Side-chain replacements in a nanobody directed at the protease Prp

The target was the ribosomal processing cysteine protease Prp from Tissierellia.

Target sequence: MIKIVAFRNKEHIGFEIKGHADYDDHGYDIVCAAVSILSHTIYRSLVVNLDLEDELDVEIKDGFMTLSLARRGKDVDLLFDTFIEGIRSLEEGYGDFIKLTLEEE

Starting nanobody, numbered sequentially rather than by an antibody scheme: QVQLVESGGGLVQAGGSLRLSCAASGYTDGIIHIGWYRQAPGKERELVAGIFSNSGNTYYADSVKGRFTISRDNAKNTVYLQMNSLKPEDTAVYYCAALRVSDSATEYWGQGTQVTVSS

Predicted starting complex, target first:
Amino acid sequence: MIKIVAFRNKEHIGFEIKGHADYDDHGYDIVCAAVSILSHTIYRSLVVNLDLEDELDVEIKDGFMTLSLARRGKDVDLLFDTFIEGIRSLEEGYGDFIKLTLEEE
Amino acid sequence: QVQLVESGGGLVQAGGSLRLSCAASGYTDGIIHIGWYRQAPGKERELVAGIFSNSGNTYYADSVKGRFTISRDNAKNTVYLQMNSLKPEDTAVYYCAALRVSDSATEYWGQGTQVTVSS
């Protein structure tokens, strides 16, 4: 199961992704690939399109990704909303393989 | 549980300096950000400086840039706020807060330390 914690409070916005490989499950492989491209697209947009590389806190390793900012704004919030909608779409089709926990103020 | 204890507040004349300390203890694994917040009477709490655990990147509010410096000592689990060129408008209760992420995202707050800057 891939577990995602997404958070948005007054000062901070971000997400954490944890996943374990469950062997021989095509649904898990599909979800894992979809989450990877979605999360990296958000990361790349923050860096390339918004020029925010120096304001990010990011860690990427096997089966783990975290990304956060101490910055809110219309453009950052839209990317976060896009990420959440993508994860919710995956839950609708693959709910046994992915869990979103959303923490908002 | 994460526990945060602030120290170093006090009364200082305008133009002076203070150094605040925030000692973190308890279950500190998963802390991604520690920051200093302030709240003056009748105003909302604001983030004035923060430091991220993974990158070490720092944040400063525009009102304190160039005057305040956040730093950390990992060996002591302590975060510092060096406040220079203090102004009467810096008068507030200063709080340390930690954002911890594991299965959920949780903020932990200290009890605060008073900083008073006289003109």

All structures and binding outcomes below were computed, and none was measured experimentally.

(1) The first candidate carried S104A in the binder's CDR3, where the serine only grazed V5 and E103 on the target's strands. It scored below the starting sequence, which remained the working design. The alanine variant could not be placed on the target with confidence. Such slight contact does not explain the loss, although the hydroxyl may have helped to shape the loop.

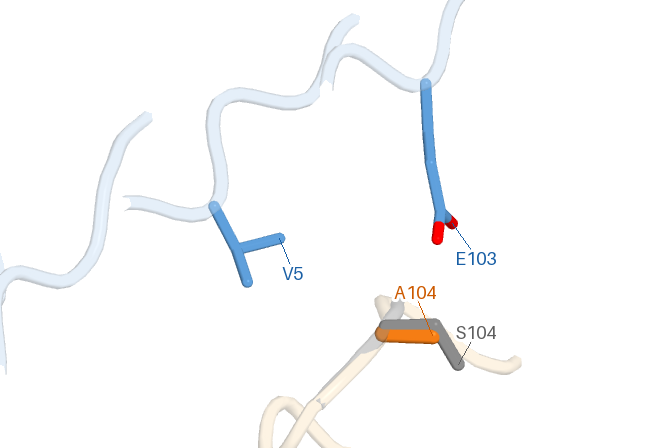
S104A is shown beside target V5 and E103, with the old side chain in gray, the new one in orange and target residues in blue. Dashes in these pictures mark polar contacts in a single prediction; the text follows the consensus of the predictions, so the two can differ.

(2) H33Y replaced a CDR1 histidine that lay against H12, in a target loop, and formed a hydrogen bond with it. The result was a predicted loss, and the histidine was retained. No reliable complex emerged. Tyrosine is longer than histidine and may have been too bulky for the space beside target H12.

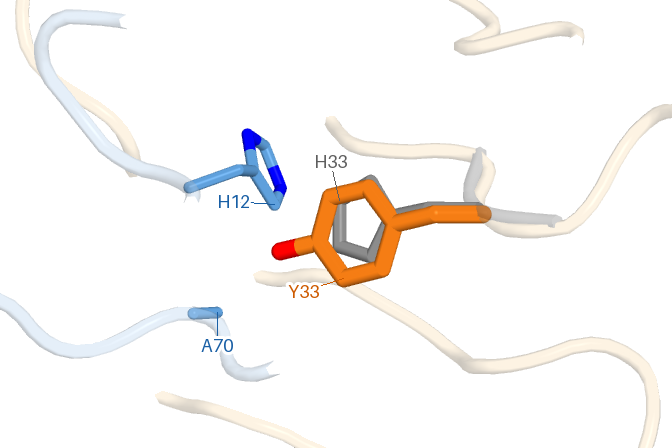
H33Y is shown with target H12 and A70.

(3) L99V shortened a CDR3 side chain that rested on the target rings F7 and H12. This candidate scored below the working design and was dropped. Its binding geometry was uncertain. Valine is still hydrophobic, but it branches next to the backbone and probably could not fill the space between the rings as leucine did.

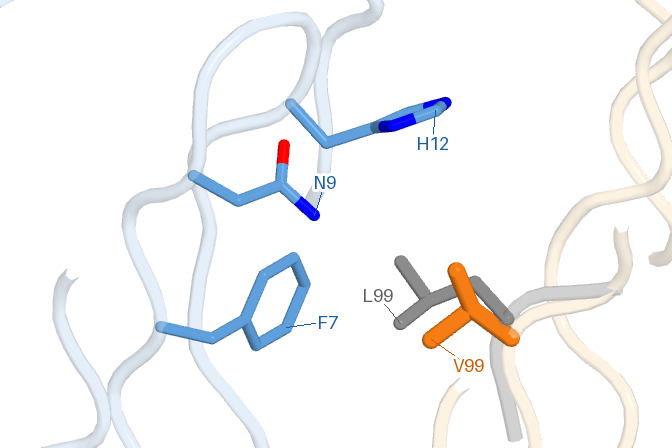
L99V, laid onto the earlier design's pose, is shown with target F7, N9 and H12.

(4) In CDR2, F52R exchanged a phenyl ring for a long, positively charged side chain. The ring had been in contact with target H12, D57, L69 and A70. A predicted loss followed, so phenylalanine stayed. The model found no dependable placement for the variant. Arginine might in principle pair with target D57, but the flat, nonpolar surface of the ring appeared to matter more.

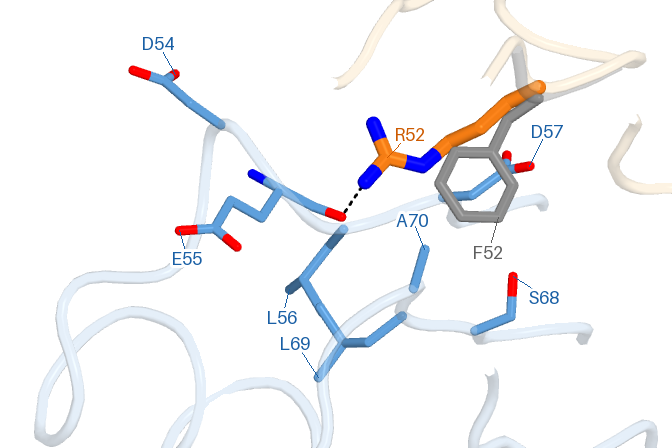
F52R is shown with target D54 to D57 and S68 to A70.

(5) F52L put an aliphatic residue in place of the same ring, which spanned target H12, D57, L69 and A70. The candidate scored below the working design and was not kept. Its orientation on the target was unresolved. Because leucine is also nonpolar, the result suggested that the size and flat shape of phenylalanine counted as well as its hydrophobicity.

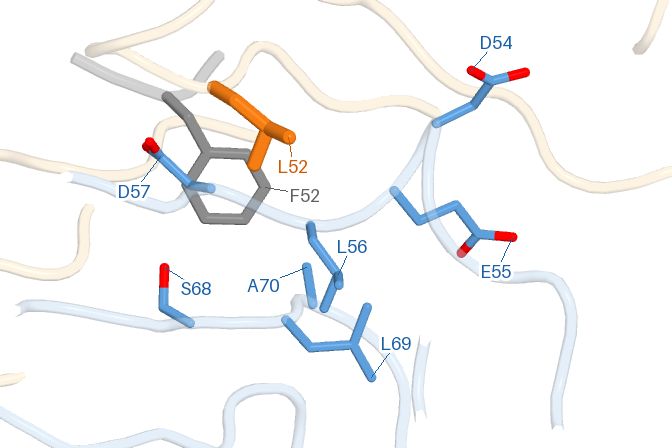
F52L is shown with target D54 to D57 and S68 to A70.

(6) D103M removed a negative charge from CDR3, at a residue that made only marginal contact with target V5 and T101. The replacement brought a predicted loss and was discarded. No trustworthy arrangement of the two chains was obtained. The original contacts gave no clear reason, though a largely exposed loop position may suit aspartate better than hydrophobic methionine.

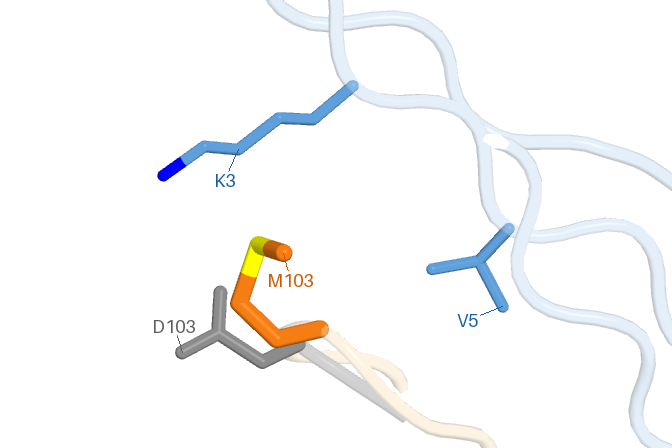
D103M is shown with target K3 and V5.

(7) N57K altered a CDR2 asparagine that was hydrogen-bonded to the backbone of target D54 and L56. This candidate scored above the starting sequence and became the working design. The lysine bonded to the backbone of target E53 and L56, while binder S55 lost its packing contact with target D57. Target E53, D54 and E55 form an acidic helical stretch, which should favor a positive charge. No salt bridge appeared, however, so the benefit plausibly came from how well the amino group fitted among the backbone carbonyls.

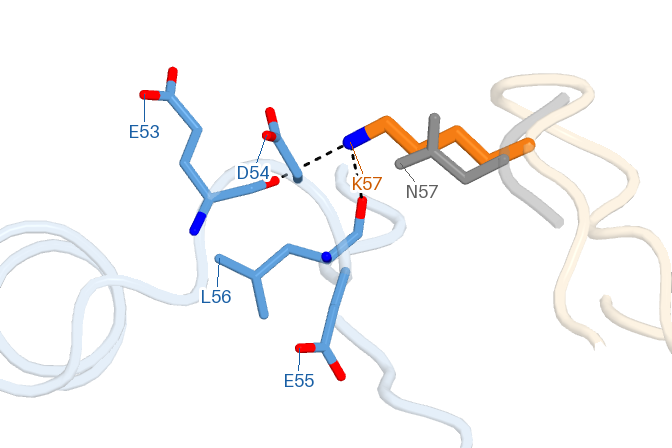
N57K is shown with target E53, D54, E55 and L56.

(8) A105G deleted a CDR3 methyl group that sat against target F7 and E103. The predicted loss was large, and the working design kept its alanine. The glycine variant had no well-defined position on the target. Removing the methyl group probably left a gap beside target F7, and glycine may also have made the loop more flexible.

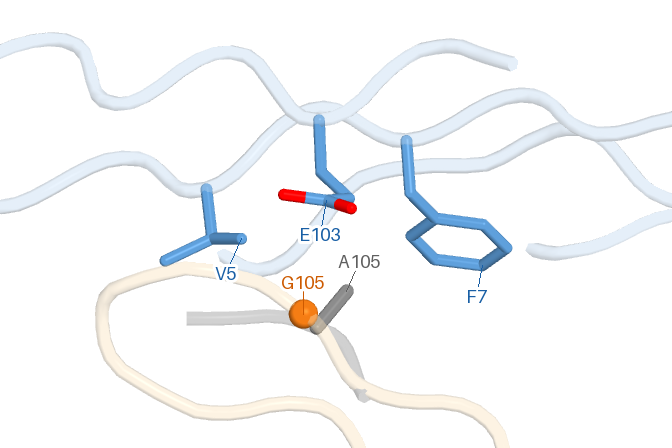
A105G is shown with target V5, F7 and E103.

(9) L99I substituted an isomer for the CDR3 leucine lying against target F7 and H12. It scored far below the working design and was set aside. The predicted complex was unreliable. Isoleucine matches leucine in size but, like valine, branches at the β-carbon. Taken together, the two replacements pointed to a preference for leucine's shape, either for fitting the target rings or for maintaining the loop conformation.

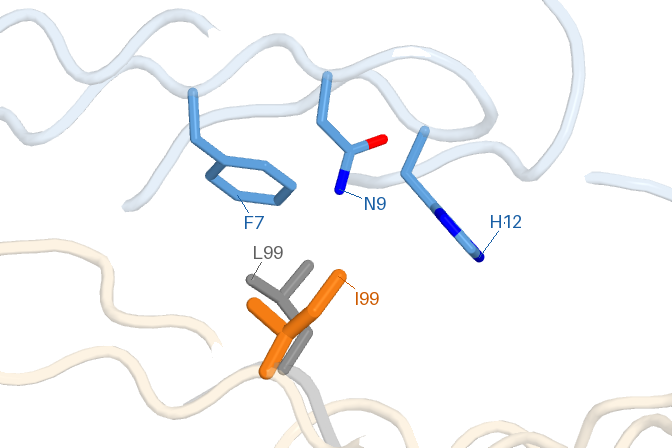
L99I is shown with target F7, N9 and H12.

(10) K57Y placed an aromatic residue where the CDR2 lysine bonded to the backbone of target E53 and L56. A large predicted loss resulted, and lysine was retained. The variant could not be docked with any certainty. Tyrosine is neutral and much more rigid, so its hydroxyl was unlikely to reproduce the bonds made by the amino group.

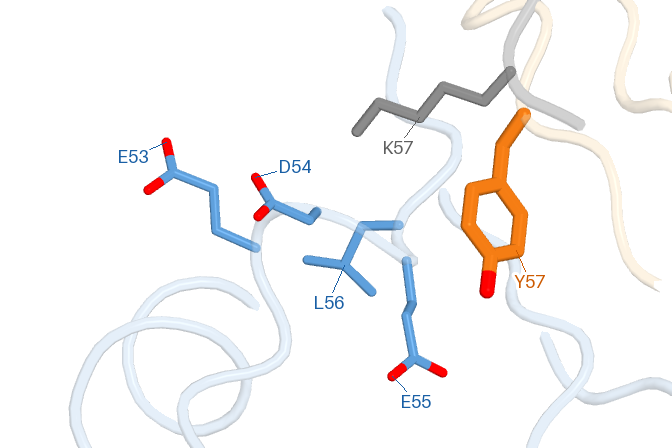
K57Y is shown with target E53, D54, E55 and L56.

(11) A105R introduced a long, basic side chain at the CDR3 alanine that touched target F7 and E103. The candidate fell far below the working design and was not carried forward. No credible binding mode was found. Despite the opposite charge on target E103, there may have been too little room for arginine. Together with the glycine result, this suggested a space suited to a small side chain.

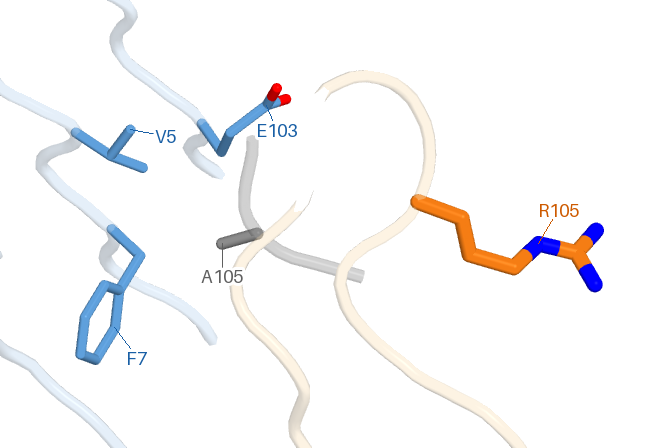
A105R, laid onto the earlier design's pose, is shown with target V5, F7 and E103.

(12) E107L replaced a CDR3 glutamate that formed a hydrogen bond with target N9 but also lay near the like charge of target E105. The outcome was a large predicted loss, leaving the working design unchanged. The variant's placement was uncertain. Leucine removed the charge but could not hydrogen-bond through its side chain, and losing the link to target N9 may have outweighed any relief from repulsion.

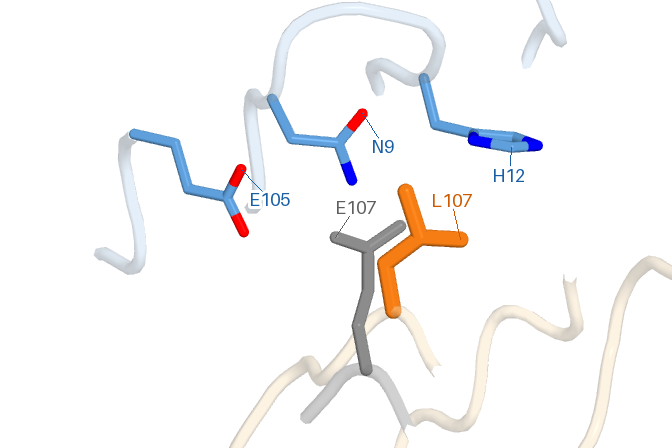
E107L is shown with target N9, H12 and E105.

(13) I32T put a smaller, polar residue in CDR1, where the isoleucine leaned on target F7. It scored far below the working design, and isoleucine stayed. The model did not settle on a dependable complex. Threonine keeps the β-branch but offers less nonpolar surface, so the loss probably reflected poorer coverage of the target's phenyl ring.

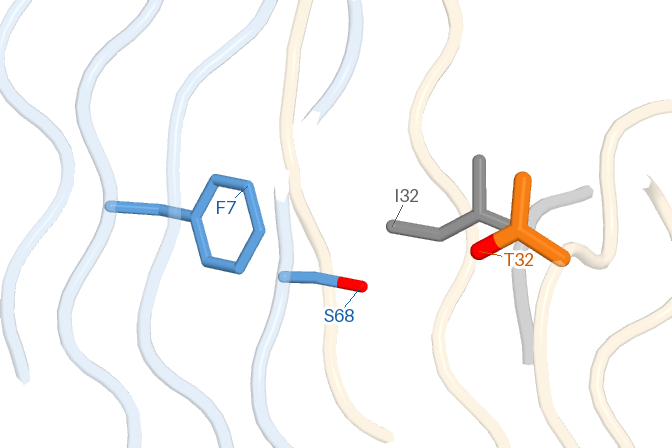
I32T is shown with target F7 and S68.

(14) K57R kept the positive charge of the CDR2 lysine that bonded to the backbone of target E53 and L56, but changed the group carrying it. The predicted loss was large, and the replacement was rejected. No convincing bound structure was produced. Charge alone therefore did not account for the advantage of lysine. Its compact amino group may have fitted among the carbonyls in a way that the broad, planar guanidinium group could not.

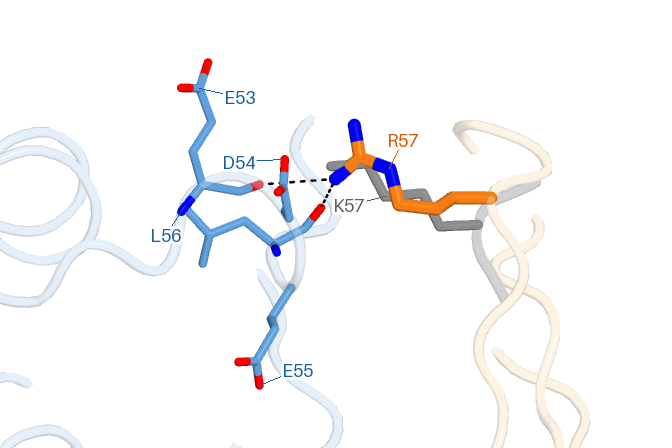
K57R is shown with target E53, D54, E55 and L56.

(15) E107Y exchanged the CDR3 glutamate, bonded to target N9 and close to acidic target E105, for a neutral aromatic residue. It gave a predicted gain and joined N57K in the working design. The tyrosine formed hydrogen bonds with target N9 and H12 and also lay against N9. Elsewhere, binder Y59 came into contact with target H12, while binder L99 lost contact with it. Tyrosine and leucine both removed the charge, so the difference between them probably lay in tyrosine's ring and its capacity for hydrogen bonding.

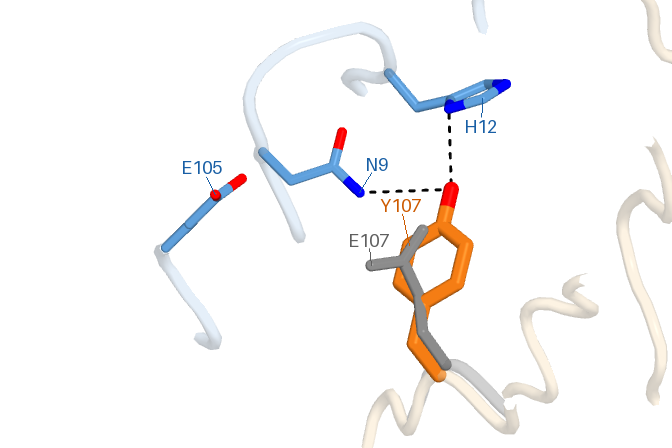
E107Y is shown with target N9, H12 and E105.

(16) H33T shortened the CDR1 histidine, which in the working design still touched target H12 but no longer formed a hydrogen bond with it. This candidate scored far above the working design and took its place. The threonine kept the contact with target H12, binder L99 regained its own, and binder Y107 now also rested against that ring. A smaller residue probably let these neighbors close around the target histidine. This reading agreed with the loss for bulky tyrosine at position 33, although that was tested in an earlier background.

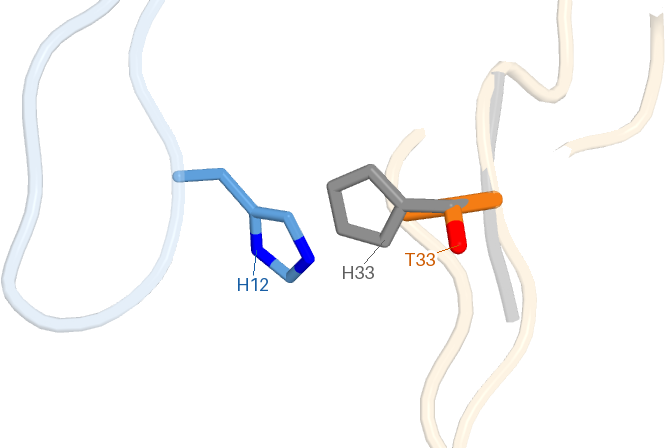
H33T is shown with target H12.

(17) F52K put a flexible, basic side chain in place of the CDR2 ring, which by then contacted target D57, S68, L69 and A70. A large predicted loss followed, and phenylalanine was kept. The lysine variant lacked a reliable position on the target. As with arginine and leucine, the likely cause was removal of the broad aromatic surface, for which a charge near target D57 did not compensate.

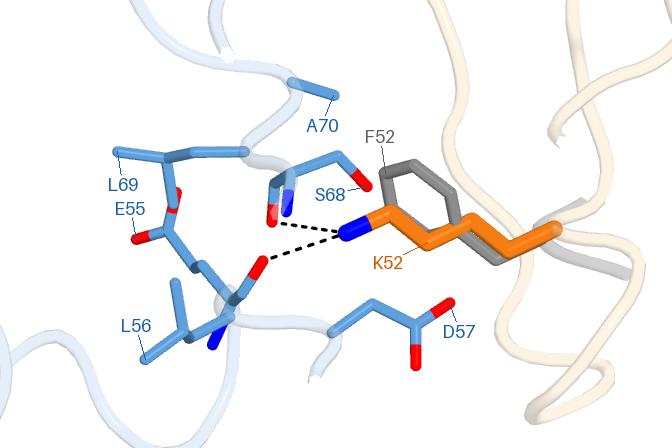
F52K is shown with target E55 to D57 and S68 to A70.

The best design overall was H33T/N57K/E107Y. It scored far above the starting nanobody, and its interface was predicted with confidence.

Final sequence: QVQLVESGGGLVQAGGSLRLSCAASGYTDGIITIGWYRQAPGKERELVAGIFSNSGKTYYADSVKGRFTISRDNAKNTVYLQMNSLKPEDTAVYYCAALRVSDSATYYWGQGTQVTVSS

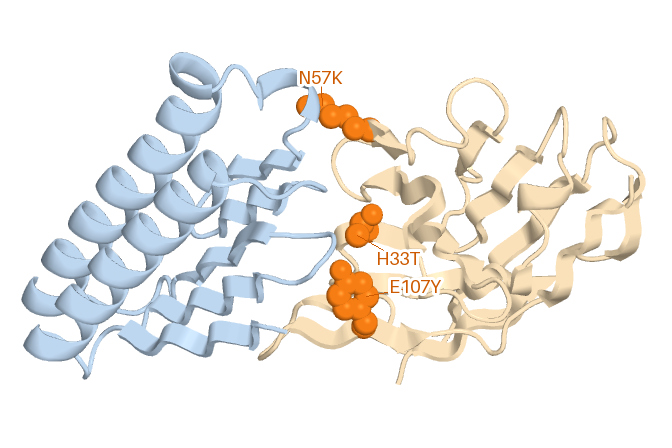
The final complex is shown with the target in pale blue, the binder in pale orange and the side chains that differ from the start as orange spheres.

The predictions favored close nonpolar coverage of the target's strand face around F7. Binder I32, L99, V101 and A105 supplied it, with V101 also reaching target V5 and E16. The preferred side chains were a sizeable hydrophobic one at position 32, leucine rather than a β-branched residue at 99, and alanine rather than glycine or arginine at 105.

At the target loop from N9 to H12, the predictions favored a small residue, threonine, at binder position 33 and a hydrogen-bonding aromatic, tyrosine, at 107. These surrounded target H12 together with binder Y59 and L99. The framework also engaged this loop, with binder Y37 and L47 against target E11 and binder E44 in a salt bridge with target K10, although these positions were never varied.

In CDR2, the favored residues were phenylalanine at 52, covering target D57 and S68 to A70, and lysine at 57, bonding to the backbone at target E53 and L56. Binder N54 and S55, also unvaried, added hydrogen bonds to target D57, and N54 bonded to target T66 as well.

The predictions argued against enlarging position 33, removing the ring at 52, or using a purely hydrophobic residue at 107. They also disfavored adding positive charge merely because an acidic target residue was near, as at 52 and 105. Even mild replacements, such as lysine to arginine at 57 or serine to alanine at the peripheral position 104, brought predicted losses, so neither chemical similarity nor light contact was a safe guide to what could be changed.